Interviewer: Let's put both sequences on the table, starting with the target, a cupin domain-containing protein from Alcaligenes xylosoxydans xylosoxydans: MHGWSRIELAPLLKRRVFSSTQPAETRERVSEALKEHRLTWKGGRVDAELNRARFGALSVCTLRYGAEVHIEPDRLQDFMLVQVPLRGRARIECGTDCVDAHPDCAAVIAPNRALKLHWEAGCEQLLLKIPRGKLEAIGHRIFGDAAARPPGLQPRATPG
The binder is a nanobody, numbered sequentially along the chain, and it starts as: QVQLVESGGGSVQAGGSLRLSCAASGSTSSIKAMAWFRQAPGKGREGVAVIFEIKLYTDAVKGRFTISQDNAKNTLYLQMNSLKPEDTAMYYCAAQNSDIVILGGSSPERYQYWGQGTQVTVSS

Folding the sequences together gives this model.
């Protein structure tokens, strides 16, 4: 079993920041909770939900929009962004590089980079903002074997 | 272009240690991440450790292996302690130009540059 076997998600899913079926409300609430961004709705039913918890310096969220979206967030300064698809597929563009992410994979993105994110309809992501340099050892616990699914859903905080 | 050359492989008894080195030469300023992969006979290449903005390890080696880098020498290292027979494999140094590192599934296709490998054999 891998070293992050697992952020147990059930208590995180009880830490609802918002849910909404309205595009404008969703954009505003995500901006307030996470980061200013440009959001383009590409199609499908809006069924958005954001849950958030903090564990020391680590910020952990789950986010879905329901609909297909394109997202251009403002740059993250001294934080790495980790995206772990829980459901569905996402595409990440950074500079000239482009990667597809799916539930067996986590994407770790350098800080202070311009990103374009493309989430298919129904995509749900676990998002982590990790301060550079503070959480190197804890990163192993999160990224060990991303293919395994935990049977329990309770988050486990670790000191950074 | 970037060239990677591994060294330091060999045979060791279980519980022993080895230190692998990977010398990088050429246009090394374009490299954003470096990694160690390994391949046991009859298996695919699997990731072992990555040095990017932070150091990342697979569960199989966490606590036993340490990845490090000497930027002045353009050299990547893998210190392997408490070696087990299942660590027997050809070990490869790899490098990529991307600001995105993919974890899980190993993702060797993300790496543009590869060394020729160095054999590590751990006997019981």
């Amino acid at each position: 079993m891998h070293g992050w076997s697992r952020i147990e998600l059930a208590p995180l899913l009880k830490r609802r920041v918002f849910s909404s079926t309205q595009p404008a409300e969703t954009r505003e609430r995500v901006s307030e909770a996470l980061k200013e961004h440009r959001l383009t709705w590409k199609g499908g039913r809006v069924d958005a939900e954001l849950n958030r918890a903090r564990f020391g310096a680590l910020s952990v969220c789950t986010l879905r929009y329901g609909a297909e979206v394109h997202i251009e967030p403002d740059r993250l300064q001294d934080f790495m962004l980790v995206q772990v698809p829980l459901r569905g597929r996402a595409r990440i563009e950074c500079g000239t590089d482009c990667v597809d992410a799916h539930p067996d994979c986590a994407a770790v993105i350098a800080p202070n980079r311009a990103l374009k994110l493309h989430w298919e309809a129904g995509c749900e992501q676990l998002l982590l903002k990790i301060p550079r340099g503070k959480l190197e050892a804890i990163g192993h616990r999160i990224f060990g074997d991303a293919a395994a699914r935990p049977p329990g859903l309770q988050p486990r905080a670790t000191p950074g | 272009q970037v060239q990677l050359v591994e060294s330091g492989g060999g045979s060791v008894q279980a519980g022993g240690s080895l230190r692998l080195s990977c010398a990088a030469s050429g246009s090394t300023s374009s490299i954003k991440a470096m990694a160690w992969f390994r391949q046991a006979p009859g298996k695919g290449r699997e990731g072992v450790a990555v040095i990017f903005e932070i150091k990342l390890y697979t569960d199989a080696v966490k606590g036993r292996f340490t990845i490090s880098q000497d930027n002045a020498k353009n050299t990547l290292y893998l210190q392997m302690n408490s070696l087990k027979p299942e660590d027997t494999a050809m070990y490869y140094c790899a490098a990529q130009n991307s600001d995105i590192v993919i974890l899980g599934g190993s993702s060797p296709e993300r790496y543009q540059y590869w060394g020729q490998g160095t054999q590590v054999t751990v006997s019981s």

Interviewer: Where does it sit on the target?

Designer: CDR3 lies along target strands. I100 and I102 pack among I92, C94, V99, A107 and I109, while D99 forms a salt bridge with R113. S98 and R110 both contact D97. CDR2 covers M80, V108 and the helical residues H140 and F143, and its E53 pairs with R132. All of this is computed: the structures are models, and a model's interface score stands in for measured binding.

Interviewer: First mutation, in CDR3. True or false: G105S strengthens binding to the target.

Designer: True, predicted binding improves. G105 makes only slight contact with the target's D104; S105 gains a backbone-backbone H-bond with it. Serine is less flexible than glycine, which may help hold the loop there. G105S joins the parent sequence.

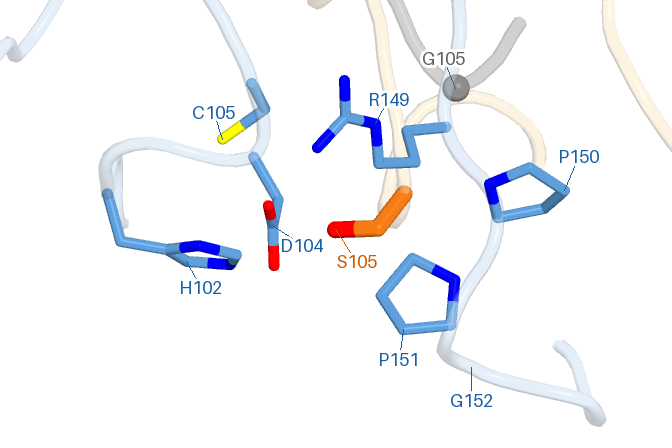
G105S, with the old side chain gray, the new one orange and target residues, including D104 and C105, blue. In every panel, a dashed line is a polar contact in that particular model; the text follows the consensus of the predictions, so the two can differ.

Interviewer: Next, also in CDR3: I100L. Predict the consequence for target engagement.

Designer: Probably much weaker engagement. I100 sits against the target's I92, C94, V99 and I109. With L100 the model finds no placement it trusts, so there are no new contacts to read. Leucine is just as greasy and about as large, so the difference in branching may be what this packed spot rejects. The parent sequence keeps I100.

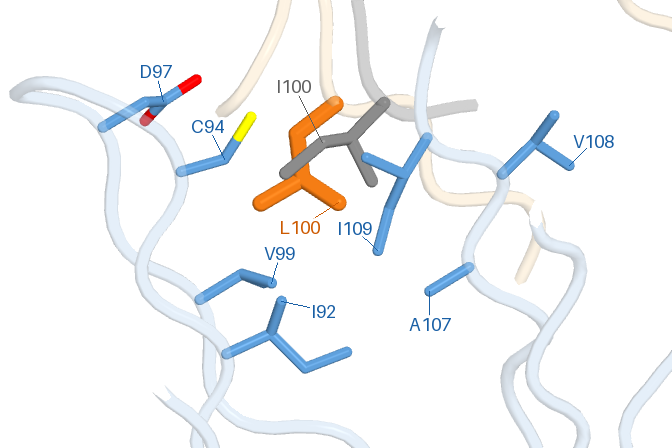
I100L beside target residues I92, C94, V99 and I109.

Interviewer: What's the verdict on S98H, two positions earlier?

Designer: Neutral: predicted binding is about the same. S98 has an H-bond to the target's D97, whereas H98 packs against D97 instead. The backbones of D99 and I100 gain H-bonds to D97, but D99 loses its backbone pairing and packing with A110. Those gains and losses may roughly cancel. S98 stays.

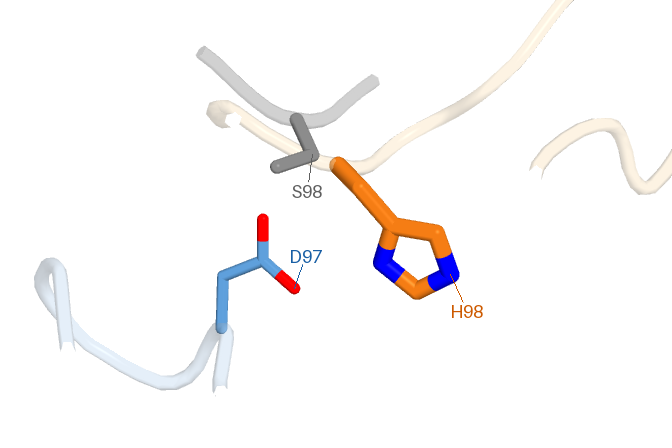
S98H next to target residue D97.

Interviewer: Now a double mutant, E53I + S98N, in CDR2 and CDR3. Does it leave binding unchanged?

Designer: No, predicted binding goes down. E53 packs on M80, A110 and P111 and has a salt bridge with the target's R132. I53 keeps M80 but turns to I130 and L135, and N98 has only a faint contact with D97 where S98 had an H-bond. The whole pose differs, so the loss can't be pinned on either mutation. Giving up a charge pair and an H-bond may contribute. Neither is carried forward.

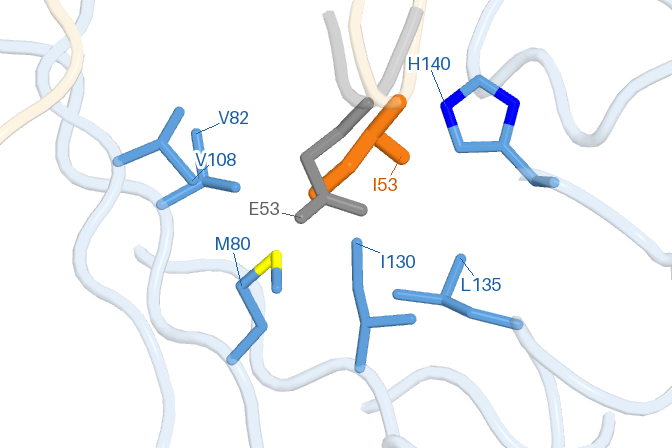
E53I from the E53I + S98N mutant, with the old binder laid onto the new pose, near target residues M80, I130 and L135.

Interviewer: What consequence does D99G, in CDR3, have for the binding of the nanobody to the target?

Designer: Binding becomes weaker, by prediction. D99 packs on the target's A110 and R113, pairs with A110 through the backbone and forms the salt bridge with R113. G99 only grazes D97, V108, I109 and A110. Glycine has no side chain to reach R113, a likely part of the cost. D99 remains in the parent sequence.

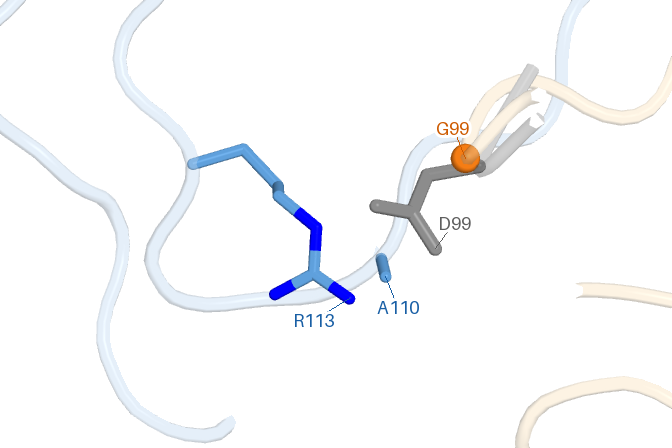
D99G near target residues A110 and R113.

Interviewer: Back to CDR2. True or false: E53I + Y57F strengthens binding to the target.

Designer: False; predicted binding gets much weaker. E53 has the contacts described before, and Y57 lightly touches H140, F143 and G144. The mutant yields no dependable pose, so its contacts can't be compared. Losing the charge at 53 may matter, but the two mutations aren't separated. Both are dropped.

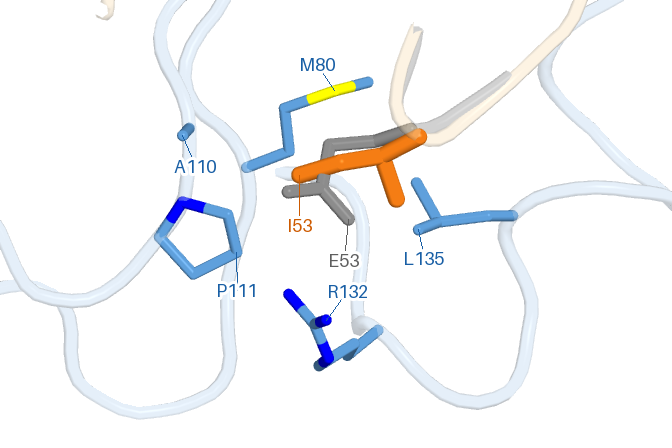
E53I from the E53I + Y57F mutant, laid onto the earlier design's pose, near target residues M80, A110, P111 and R132.

Interviewer: Predict the consequence of L56I + D59E, both in CDR2, for target engagement.

Designer: Probably stronger engagement. Both L56 and I56 pack on the target's F143. D59 packs on H2, while E59 has no steady contact in this model. The pose shifts, and E53 loses its salt bridge with R132. These contacts don't explain the gain, and nothing here separates the two mutations. Both enter the parent sequence.

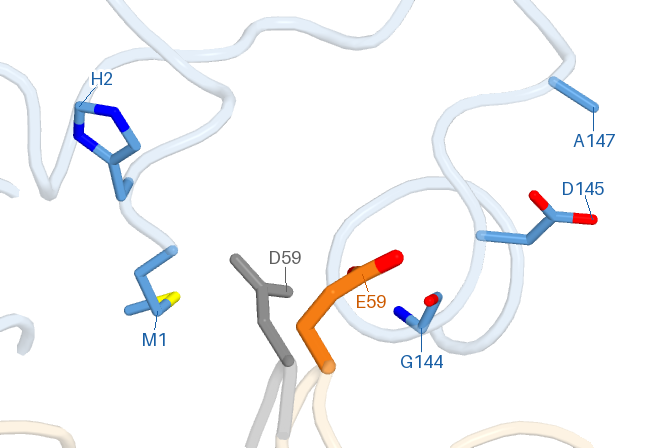
D59E from the L56I + D59E mutant, near target residues H2, G144 and D145.

Interviewer: What's the verdict on E53G + D99N, one in each loop?

Designer: Favourable: predicted binding improves. E53 packs on M80, A110 and P111; G53 barely meets L135. N99 gives up the salt bridge with R113 but keeps its packing on A110 and R113 and its backbone pairing with A110. Elsewhere, F52 gains packing on M80, and S105 loses its backbone H-bond with D104. The smaller residue at 53 may give F52 room, though the credit can't be divided. Both mutations are kept.

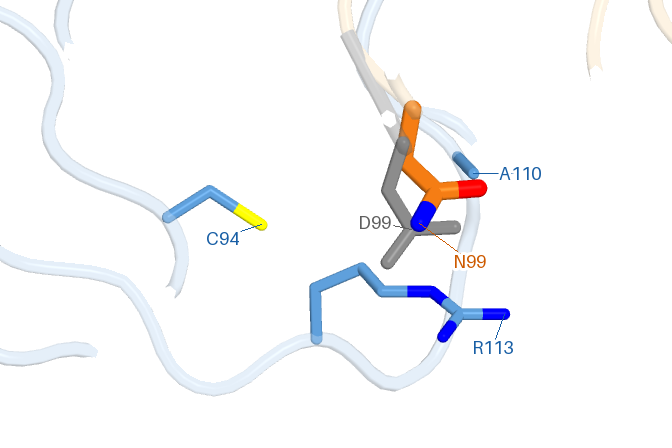
D99N from the E53G + D99N mutant, near target residues C94, A110 and R113.

Interviewer: Does T58M + I100Y leave binding unchanged?

Designer: No, predicted binding goes down sharply. T58, in CDR2, packs on the target's W4, and I100 packs on C94, V99 and I109. The mutant's pose is too uncertain to show what replaces those contacts. Tyrosine is much bulkier than isoleucine and probably too large for this spot, but M58 may also contribute. The parent sequence is unaltered.

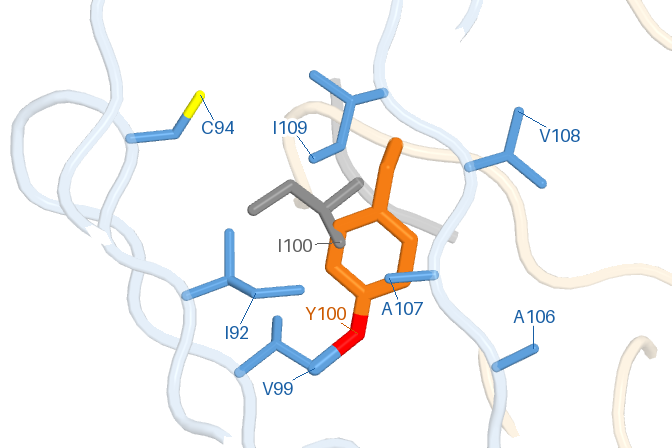
I100Y from the T58M + I100Y mutant, near target residues C94, V99 and I109.

Interviewer: What consequence does I54P + K55S, in CDR2, have for the binding of the nanobody to the target?

Designer: Binding becomes much weaker in the prediction. I54 packs on M80, L135, G139 and F143, but P54 reaches only M80 and E136. K55 has light contacts with the helix; S55 forms a backbone H-bond to E136. The pose shifts, and N99 trades its backbone pairing with A110 for an H-bond to R113. Proline's rigid ring may disturb the loop, though K55S could share the blame. I54 and K55 stay.

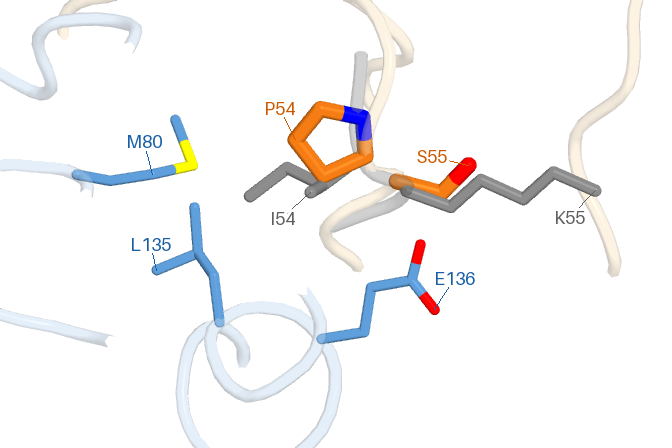
I54P + K55S, with the old binder laid onto the new pose, near target residues M80, L135 and E136.

Interviewer: True or false: I56L + E59N strengthens binding to the target.

Designer: False; predicted binding gets much weaker. In the current parent sequence, I56 packs on W4 and F143. E59 packs on S5, has an H-bond to it and pairs with G3 through the backbone. The mutant gives no pose worth interpreting. N59 is shorter and uncharged, so it may not replace E59, but L56 changes too. Neither mutation is adopted.

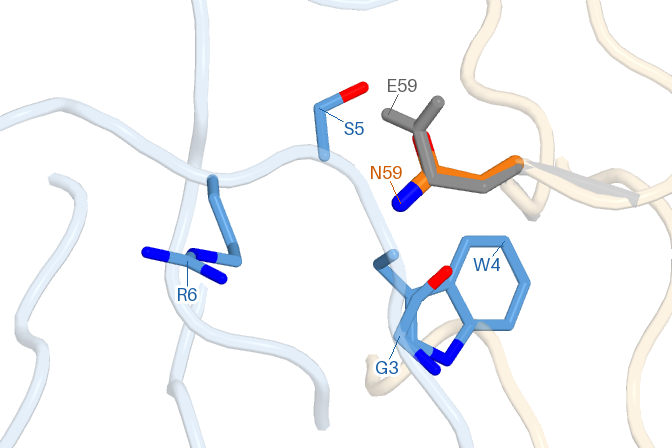
E59N from the I56L + E59N mutant, laid onto the earlier design's pose, near target residues G3, W4 and S5.

Interviewer: Predict the consequence of I54P + S105I for target engagement.

Designer: Probably much weaker engagement. I54 has its greasy contacts with M80, L135, G139 and F143, while S105 only brushes D104. The model can't place the mutant reliably. Since S105 has little to lose, P54 is the likelier problem, but that remains an inference. The parent sequence stands.

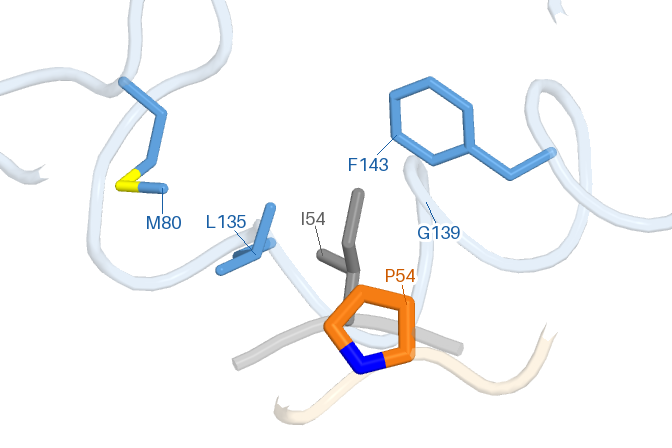
I54P from the I54P + S105I mutant, near target residues M80, L135, G139 and F143.

Interviewer: What's the verdict on I56F alone?

Designer: Unfavourable, with weaker predicted binding. I56 packs on W4 and F143, whereas F56 moves to V108. The pose shifts, and K62, in the framework, loses its packing on G144 and D145. N99 does gain an H-bond to R113. The larger aromatic ring probably doesn't fit where isoleucine does. I56 is retained.

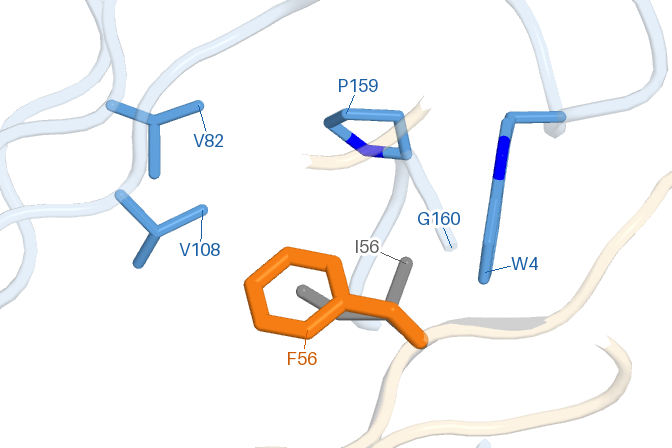
I56F, with the old binder laid onto the new pose, near target residues W4 and V108.

Interviewer: Does E59F + L103K, across CDR2 and CDR3, leave binding unchanged?

Designer: No, predicted binding goes down sharply. E59 has its polar contacts with G3 and S5. L103 packs on W4 and V108 and pairs with A106 through the backbone. No trustworthy pose emerges for the mutant. Lysine puts a charge where a greasy side chain was packed, and phenylalanine can't supply glutamate's polar contacts; either could hurt. Both are left out.

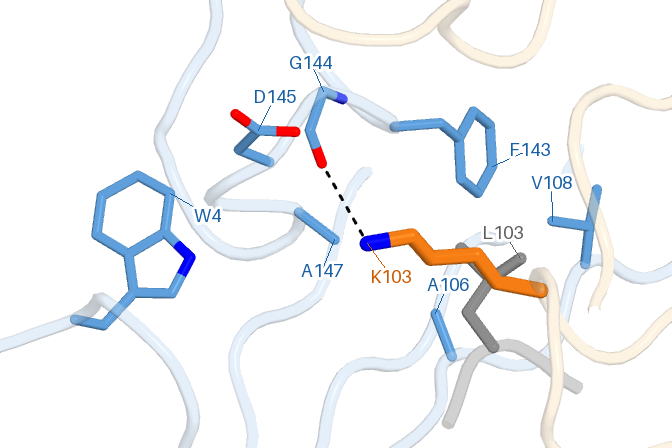
L103K from the E59F + L103K mutant, near target residues W4, A106 and V108.

Interviewer: What consequence does E59Q + N99G have for the binding of the nanobody to the target?

Designer: Binding becomes much weaker, as modelled. Q59 only skims G3 and A146, losing E59's H-bonds and its packing on S5. G99 keeps the backbone pairing with A110 but loses N99's packing on A110 and R113. Missing side-chain contact at 99 probably contributes, alongside the change at 59. E59 and N99 stay.

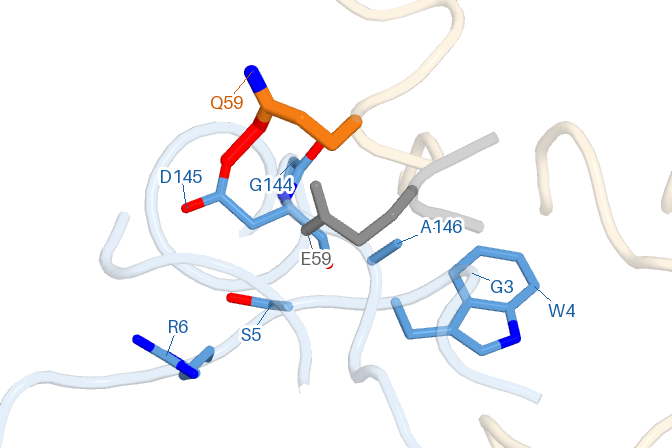
E59Q from the E59Q + N99G mutant, near target residues G3, S5 and A146.

Interviewer: True or false: Y57V, in CDR2, strengthens binding to the target.

Designer: False; predicted binding gets much weaker. Y57 packs on G144, but V57 has no lasting contact with the target. The pose shifts and K62 loses D145, although N99 gains an H-bond to R113. Valine is smaller and has no aromatic ring, so it probably can't fill the same space. Y57 stays.

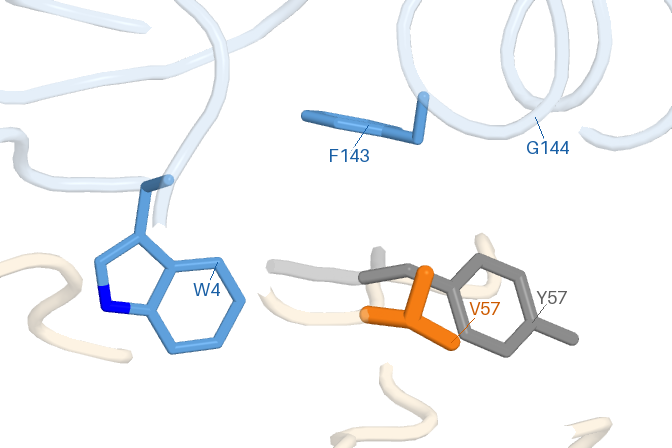
Y57V near target residues W4, F143 and G144.

Interviewer: So which sequence comes out best?

Designer: The one carrying E53G, L56I, D59E, D99N and G105S. It is predicted to bind far better than the start, with a confident modelled interface. Whether it really binds is unknown.

The final sequence is: QVQLVESGGGSVQAGGSLRLSCAASGSTSSIKAMAWFRQAPGKGREGVAVIFGIKIYTEAVKGRFTISQDNAKNTLYLQMNSLKPEDTAMYYCAAQNSNIVILGSSSPERYQYWGQGTQVTVSS

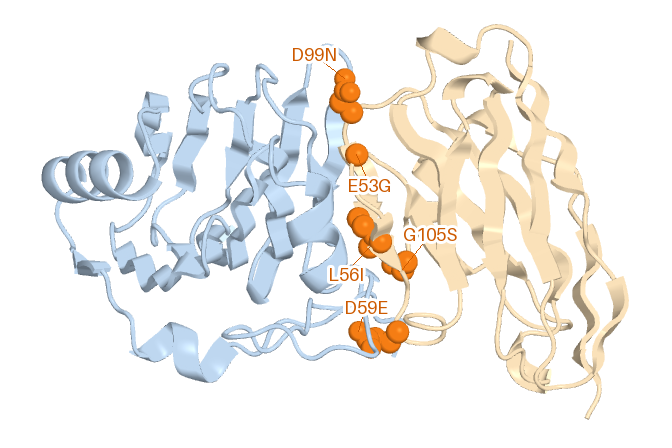
The whole complex, with the target pale blue, the binder pale orange and the side chains that differ from the start as orange spheres.

Interviewer: What does this target want from a binder?

Designer: The predictions favor a greasy CDR3 core. I100 sits against C94, V99 and I109, and leucine alone is enough to spoil it; tyrosine also fails, though alongside T58M. I102 and L103 extend that core, and the one test of a charge at 103 fares badly, together with E59F.

At 99, they favor a side chain that packs on A110 and R113. Asparagine appears in a better mutant without the salt bridge, while glycine loses both times, once on its own. Position 98 tolerates serine or histidine near D97.

In CDR2, isoleucine suits 54, facing M80, L135 and F143; both proline mutants fail, each with a second mutation. Isoleucine also suits 56, beside W4 and F143, where phenylalanine alone is worse. Keep tyrosine at 57, since valine alone is costly. Glutamate at 59 meets G3 and S5, and every replacement tried there loses, but always in company.

Position 53 needs no large side chain: glycine sits in a better mutant, and isoleucine in two worse ones, all of them doubles. Serine at 105 is a modest, isolated gain. Above all, avoid bulk, charge or proline where small greasy side chains already pack closely.